# Editing a minibinder against a DUF1349 protein

A tryptophan near the N-terminus is the landmark of this site on the DUF1349 domain-containing protein from Nonomuraea. It shares the surface with several leucines, two arginines and strand edges open to backbone hydrogen bonds.

Target sequence: MLSWSTQNAELFRDTNTASVLLRDAPEGDYTVEAKLRFAPAQGNQQAGILLYENDDRYFKLAHSALPLSRGDGAVLRTSEFAKEGERPTTTPPVSDANGAMFGGPAAETMWLRLSYHHDTANDESEVRAATSGDGEHWVRNGVWTLPAKDPLRIGLFSMNTAGAVAGFDYVRTYRH

Starting 66-residue minibinder: MEEILFSDNLGKFNNIEEYKSDKDDKGYIVYRYKIGEFTLILKSKNEEEAKISKKEAEEILEEMKQ

Structure prediction before any mutation:
Amino acid sequence: MLSWSTQNAELFRDTNTASVLLRDAPEGDYTVEAKLRFAPAQGNQQAGILLYENDDRYFKLAHSALPLSRGDGAVLRTSEFAKEGERPTTTPPVSDANGAMFGGPAAETMWLRLSYHHDTANDESEVRAATSGDGEHWVRNGVWTLPAKDPLRIGLFSMNTAGAVAGFDYVRTYRH
Amino acid sequence: MEEILFSDNLGKFNNIEEYKSDKDDKGYIVYRYKIGEFTLILKSKNEEEAKISKKEAEEILEEMKQ
Repeated sequence: MLSWSTQNAELFRDTNTASVLLRDAPEGDYTVEAKLRFAPAQGNQQAGILLYENDDRYFKLAHSALPLSRGDGAVLRTSEFAKEGERPTTTPPVSDANGAMFGGPAAETMWLRLSYHHDTANDESEVRAATSGDGEHWVRNGVWTLPAKDPLRIGLFSMNTAGAVAGFDYVRTYRH
Repeated sequence: MEEILFSDNLGKFNNIEEYKSDKDDKGYIVYRYKIGEFTLILKSKNEEEAKISKKEAEEILEEMKQ
């Protein structure tokens, strides 16, 4: 099991200081699954998997400590499925992680899946997220797309407010 | 039926090699470490942050060896 503590660093819009651990993805369609042990307790602590082209183009599936609006440091543990797309150079910036989808199990041991499909009709990367708290019953966390460009790599991350230990047991990649 | 393509049982890493770029096209100072089939990538906005980030990277790498 790889132990990786969250750091005071972020991967979001113009703040791209978070460390990422990347490997090449296979050709064609695949599903990547990670088994994660993680109990985030402070705002925005998160760990999970990425399909990553660069800091401006990625899909992220995290087990996150989502801050509550109370202002007392209370958090909601949840799954967060987000994407970031590249901003156009000739228009106001519109690319961000807005439209993050939240929900799913909040177990200390989590299974996270990202399924990649190249939608040839629209020339898009289509990514579907799923999470499980028991490895048997899966929540479908949603679908994001981006225009296809450079190949995506499979990544791991552990970021935001330092001090929570993310334990990654394995990363498995399946053909489907 | 799903076919397993890769299975990375994440455990102790014995071979960790640093190699780095000076700056990327956005001005970040980039450090790279080869760790098994993976590459750890760290970025810093400037030289002062780079010192802190590299120290944190060494702590991360030490944690990953355990």

The binder's first strand and following loop paired with target V171, T173 and R175, its fourth strand paired with target V20 and L22, and its helix covered the tryptophan, W4. Each variant was made from the running best and compared with it. All structures and binding outcomes were computed, with no experiment behind them.

## E37W

Looking at E37W, the predicted binding verdict was unfavorable. The binder's loop glutamate had rested against target R23, whereas tryptophan only grazed R23 and L22. An acid may have suited the arginine better than a bulky ring. The starting design remained the running best.

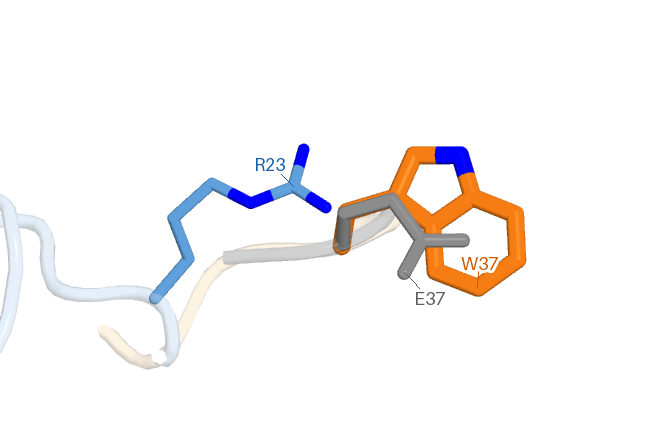
E37W beside target R23, with the old side chain gray, the new one orange and the target blue. Throughout, dashed lines are the polar contacts of just the one model drawn; only those that persist from model to model count as bonds in the text.

## F6W, S7E and S44A

The computed consequence of F6W, S7E and S44A for complex formation was a gain. In the first strand, tryptophan kept phenylalanine's contacts with target R23, P26 and T173 and added a hydrogen bond to T173. Glutamate replaced serine's hydrogen bond to target R172 with a salt bridge and leaned on target Y170. Binder position 44 made no lasting contact either way. The new polar bonds plausibly helped, although no edit was isolated. All three were carried forward.

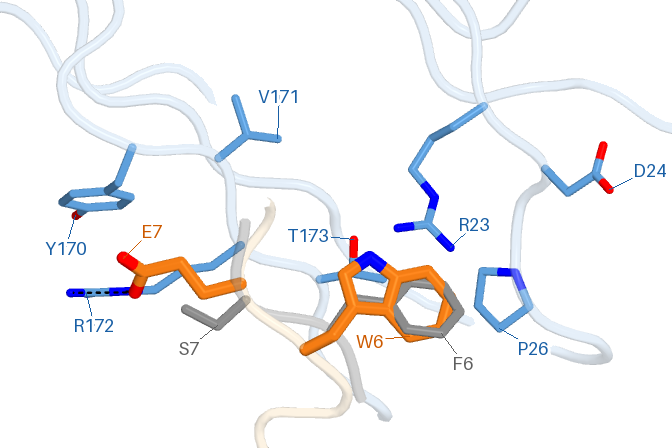
F6W and S7E with target R23, P26, Y170, R172 and T173.

## W6Y, D8L and K26N

W6Y, D8L and K26N appeared to impair predicted binding. Tyrosine gave up the extra hydrogen bond to target T173, while the two loop edits removed salt bridges to target R23 and D56. Leucine's new contacts with target L2 and V171 apparently did not compensate, and the edits were dropped.

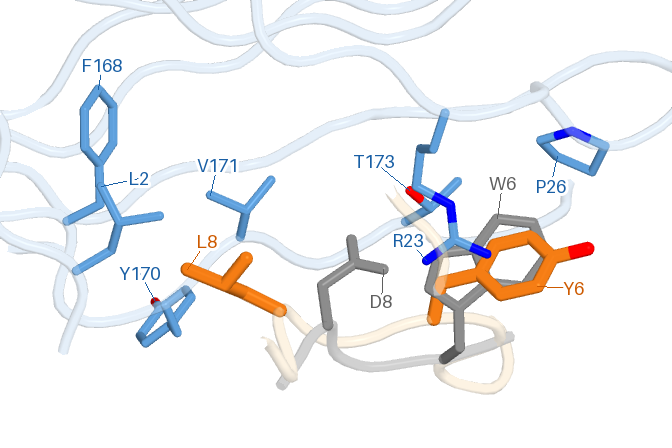
W6Y and D8L with target L2, R23, V171 and T173.

## D8S, E56I and M64L

For D8S, E56I and M64L, the modelled verdict was unfavorable. Serine kept the backbone bond to target V171 but lost the salt bridge to R23. On the helix, isoleucine settled against target Q7, while leucine retained target L2 but missed W4, which the longer methionine had reached. Either loss could have contributed, and the running best stood.

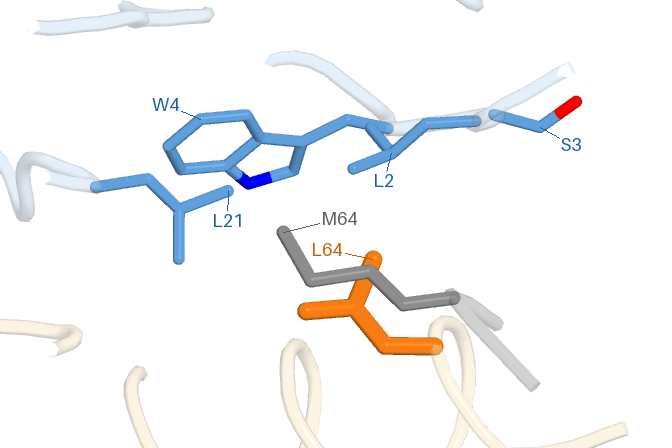
M64L with target L2, S3, W4 and L21.

## L40Q

L40Q brought a predicted loss in complex formation. This fourth-strand leucine had nestled against target W4 and L21. Glutamine kept L21 and hydrogen-bonded to target S19 but left W4, suggesting that nonpolar contact was worth more here than a polar bond. Leucine was retained.

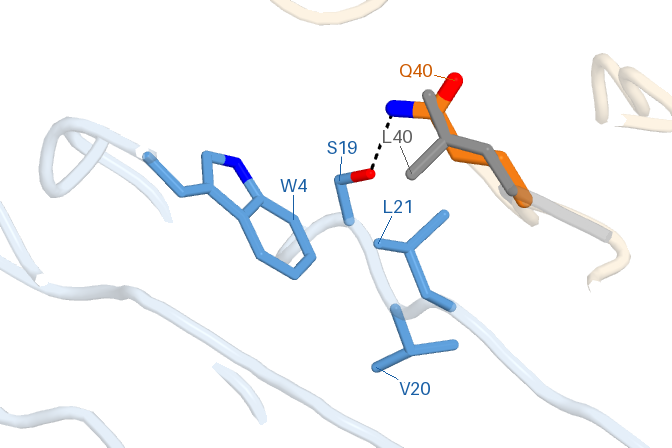
L40Q with target W4, S19 and L21.

## E3K, E7D and E63K

E3K, E7D and E63K appeared to weaken modelled binding. Binder position 3 kept its backbone bond to target R175, and aspartate still paired with target R172. The larger change lay on the helix, where binder E63 had lain along target S3, W4 and S5, hydrogen-bonding to S5's backbone and side chain. Lysine, which cannot accept such bonds, merely brushed S3, a likely cost. None of the edits was kept.

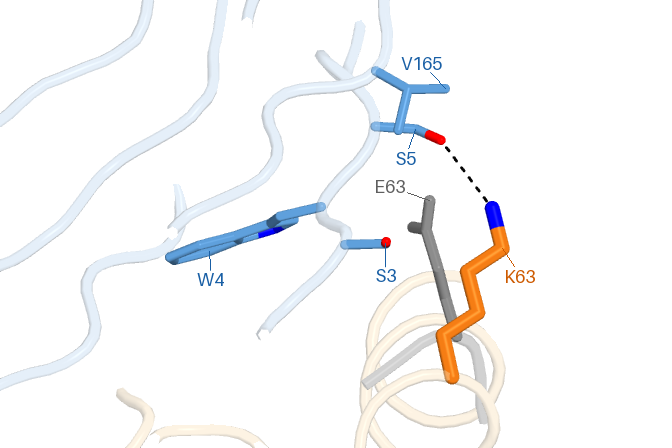
E63K with target S3, W4 and S5.

## K26M, L40A and E63K

Looking at K26M, L40A and E63K, the predicted verdict was strongly unfavorable. Methionine forfeited the salt bridge to target D56, alanine fell short of target W4, and lysine again lost the bonds to target S5. Binder M64 also slipped off W4, so uncovering that ring from several sides may explain the large drop. The variant was discarded.

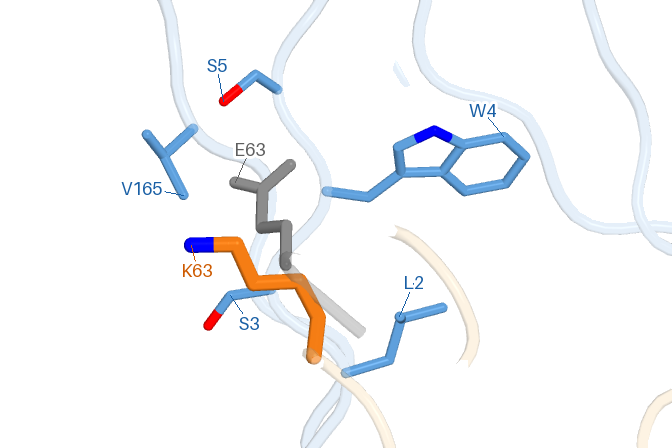
E63K with target L2, S3, W4 and S5.

## E7A, L10E and L40H

The computed consequence of E7A, L10E and L40H was a loss in binding. Alanine could not pair with target R172, and the loop glutamate abandoned leucine's hydrophobic patch of target L2, Y170 and V171. Histidine, like glutamine before it, traded target W4 for S19. The whole binder also shifted, making blame hard to assign. The running best was unchanged.

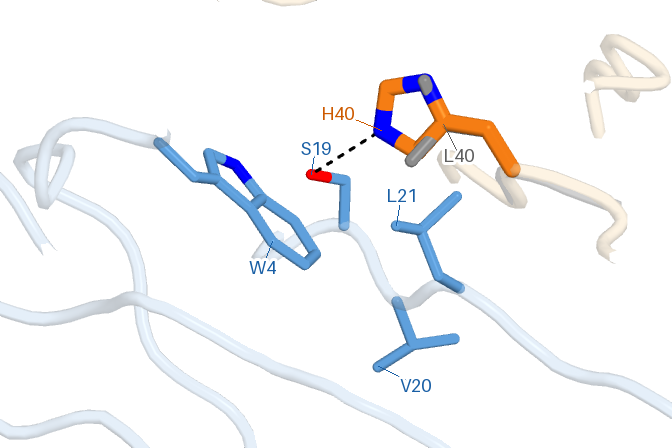
L40H with target W4, S19 and L21.

## D22T

D22T appeared to improve predicted binding. Neither residue at this second-strand position touched the target consistently, and a salt bridge between binder E2 and target R113 disappeared, so the contacts did not explain the gain. Threonine's preference for strands may have played a part. The edit was carried forward.

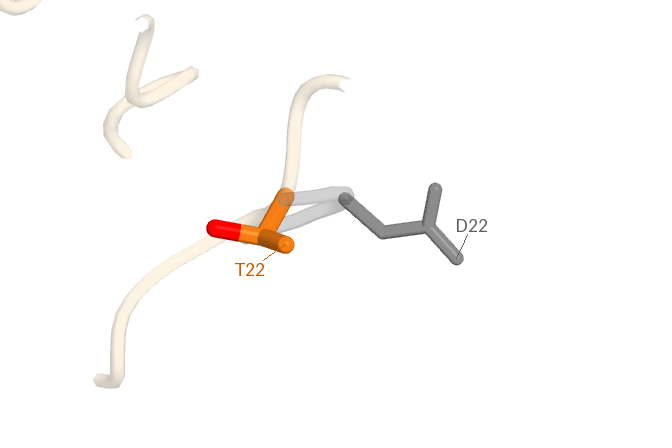
D22T, with no target residue near enough to draw.

## K20P, I35V and S53T

For K20P, I35V and S53T, the modelled verdict was favorable. In the third strand, valine sat against target L21, which isoleucine had only skimmed. Binder positions 20, in a loop, and 53, in the helix, stayed off the interface. Binder F38, I41 and M64 gained contacts with target L156, L22 and L21 respectively, suggesting a snugger hydrophobic fit. The three edits entered the running best together.

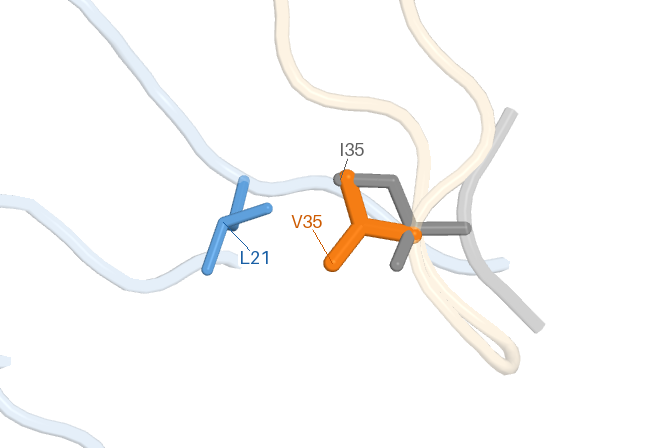
I35V beside target L21.

## E7N, D8Y and M64N

E7N, D8Y and M64N produced a predicted loss in complex formation. The first two removed salt bridges to target R172 and R23, although asparagine still hydrogen-bonded to R172. At binder position 64, asparagine bonded to the backbone of target S3 but released W4 and L21. Lost charge pairing and lost nonpolar cover were both plausible causes. The edits were set aside.

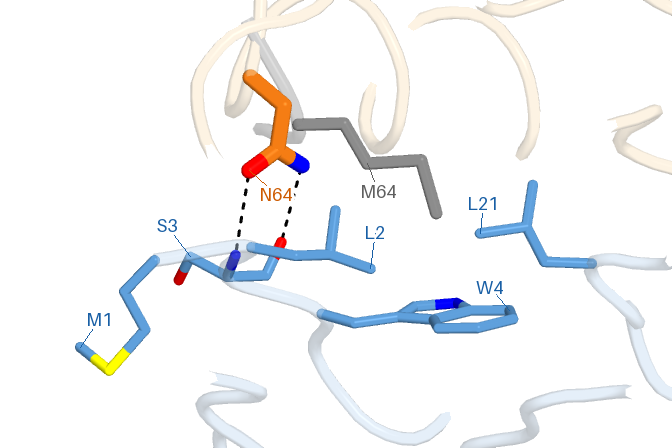
M64N with target L2, S3, W4 and L21.

## D8S, Y31F and T39L

D8S, Y31F and T39L appeared to leave computed binding about the same. Binder position 31 remained out of contact, and position 39 kept its backbone bond to target L22. Serine again lost the salt bridge to target R23, and binder W6 shed some contacts while gaining others. That bridge was perhaps dispensable, or its loss offset. The running best was retained.

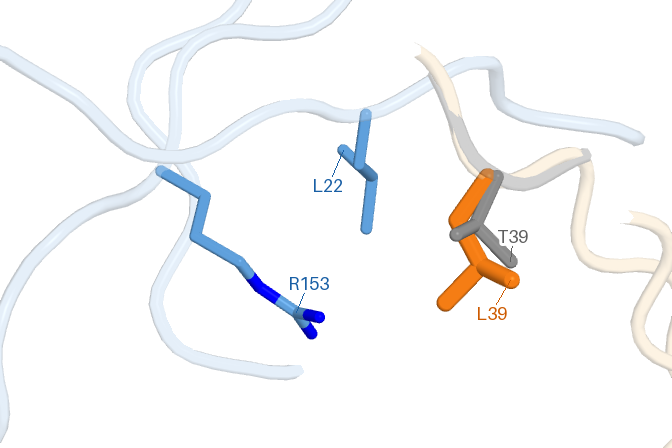
T39L with target L22 and R153.

## I60Y

Looking at I60Y, the predicted verdict was unfavorable. Both helix residues lay against target W4 and Q7, so local contacts did not explain the result. Elsewhere, binder Y28 lost its hydrogen bond to the backbone of target D14, perhaps because the larger ring altered the binder's seating. Isoleucine stayed.

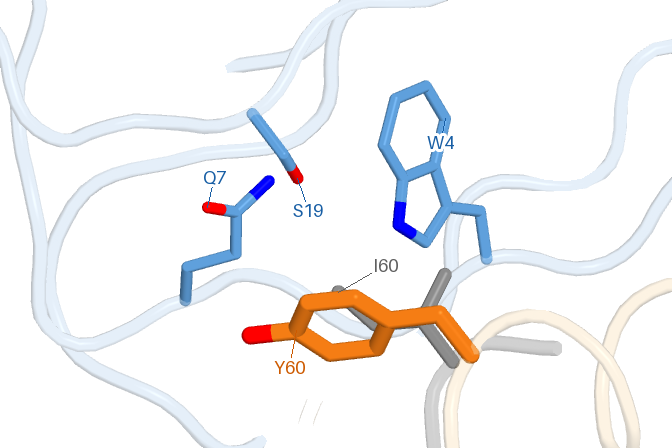
I60Y with target W4, Q7 and S19.

## L5F, I60E and E63V

The modelled consequence of L5F, I60E and E63V was a large loss in binding. Leucine had touched target P26 and T173 through R175, whereas phenylalanine met only R172 and Y174. Backbone bonds from binder positions 5 and 3 to target T173 and R175 vanished. On the helix, valine lost the bonds to target S5, while the new glutamate took them over and left target Q7. Frayed strand pairing was therefore a likely contributor. The variant was dropped.

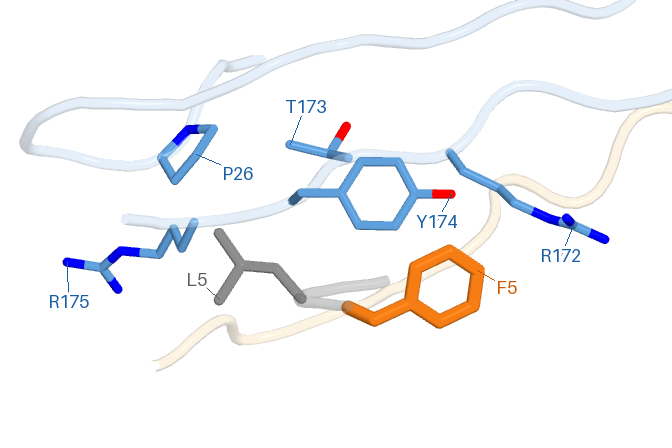
L5F with target P26, R172, T173, Y174 and R175.

## F38P

F38P appeared to impair predicted binding. The fourth-strand phenylalanine had spanned target L21, L22, R23 and L156, but proline reached only L21. A new salt bridge from binder E37 to target R23 apparently could not replace that broad aromatic contact. The edit was not kept.

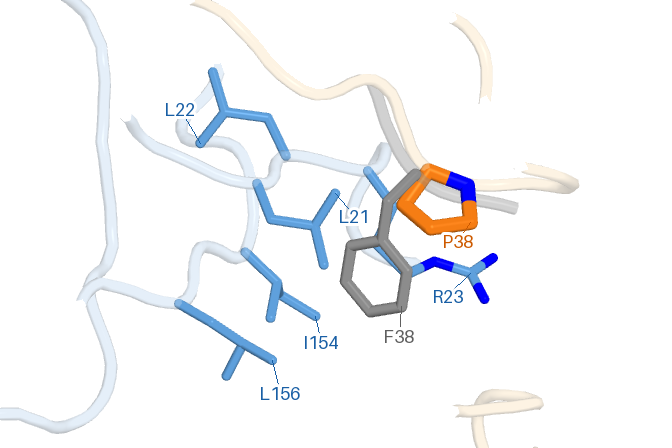
F38P with target L21, L22, R23 and L156.

## What the predictions favored

The overall best carried F6W, S7E, K20P, D22T, I35V, S44A and S53T. Its interface was modelled with confidence, and its predicted binding was far better than the starting design's.

Final sequence: MEEILWEDNLGKFNNIEEYPSTKDDKGYIVYRYKVGEFTLILKAKNEEEAKITKKEAEEILEEMKQ

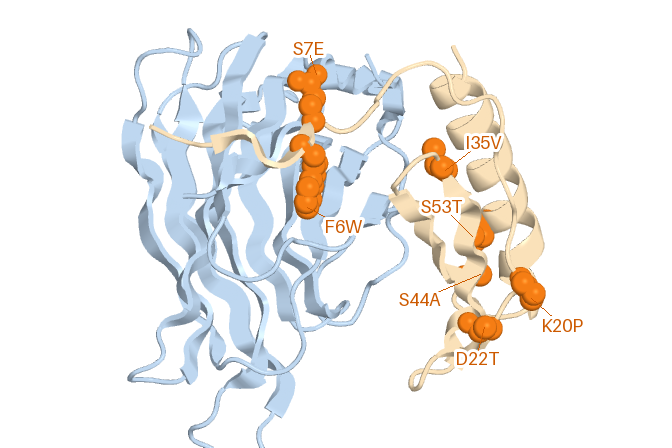
The final complex, with the target pale blue, the binder pale orange and side chains that differ from the start as orange spheres.

The predictions favored a binder that paired with both target strand edges, through binder positions 3, 5, 6 and 8 on one side and 39 and 41 on the other. Nonpolar binder residues L10, V35, F38, L40, I60 and M64 covered target W4 and the nearby leucines. The first strand did best with leucine at 5, tryptophan at 6 and glutamate at 7, facing target R172. The preferred designs also kept a hydrogen-bond acceptor at binder position 63 for target S5, and lysines at 26 and 43 for target D56 and D55, although position 43 was never varied.

Single edits argued against tryptophan at binder position 37, proline at 38, glutamine at 40 and tyrosine at 60. Combined edits cautioned, less firmly, against phenylalanine at 5, an acid at 10, lysine at 63 and shorter side chains at 64. Every variant that drew a side chain away from target W4 was predicted to bind less well.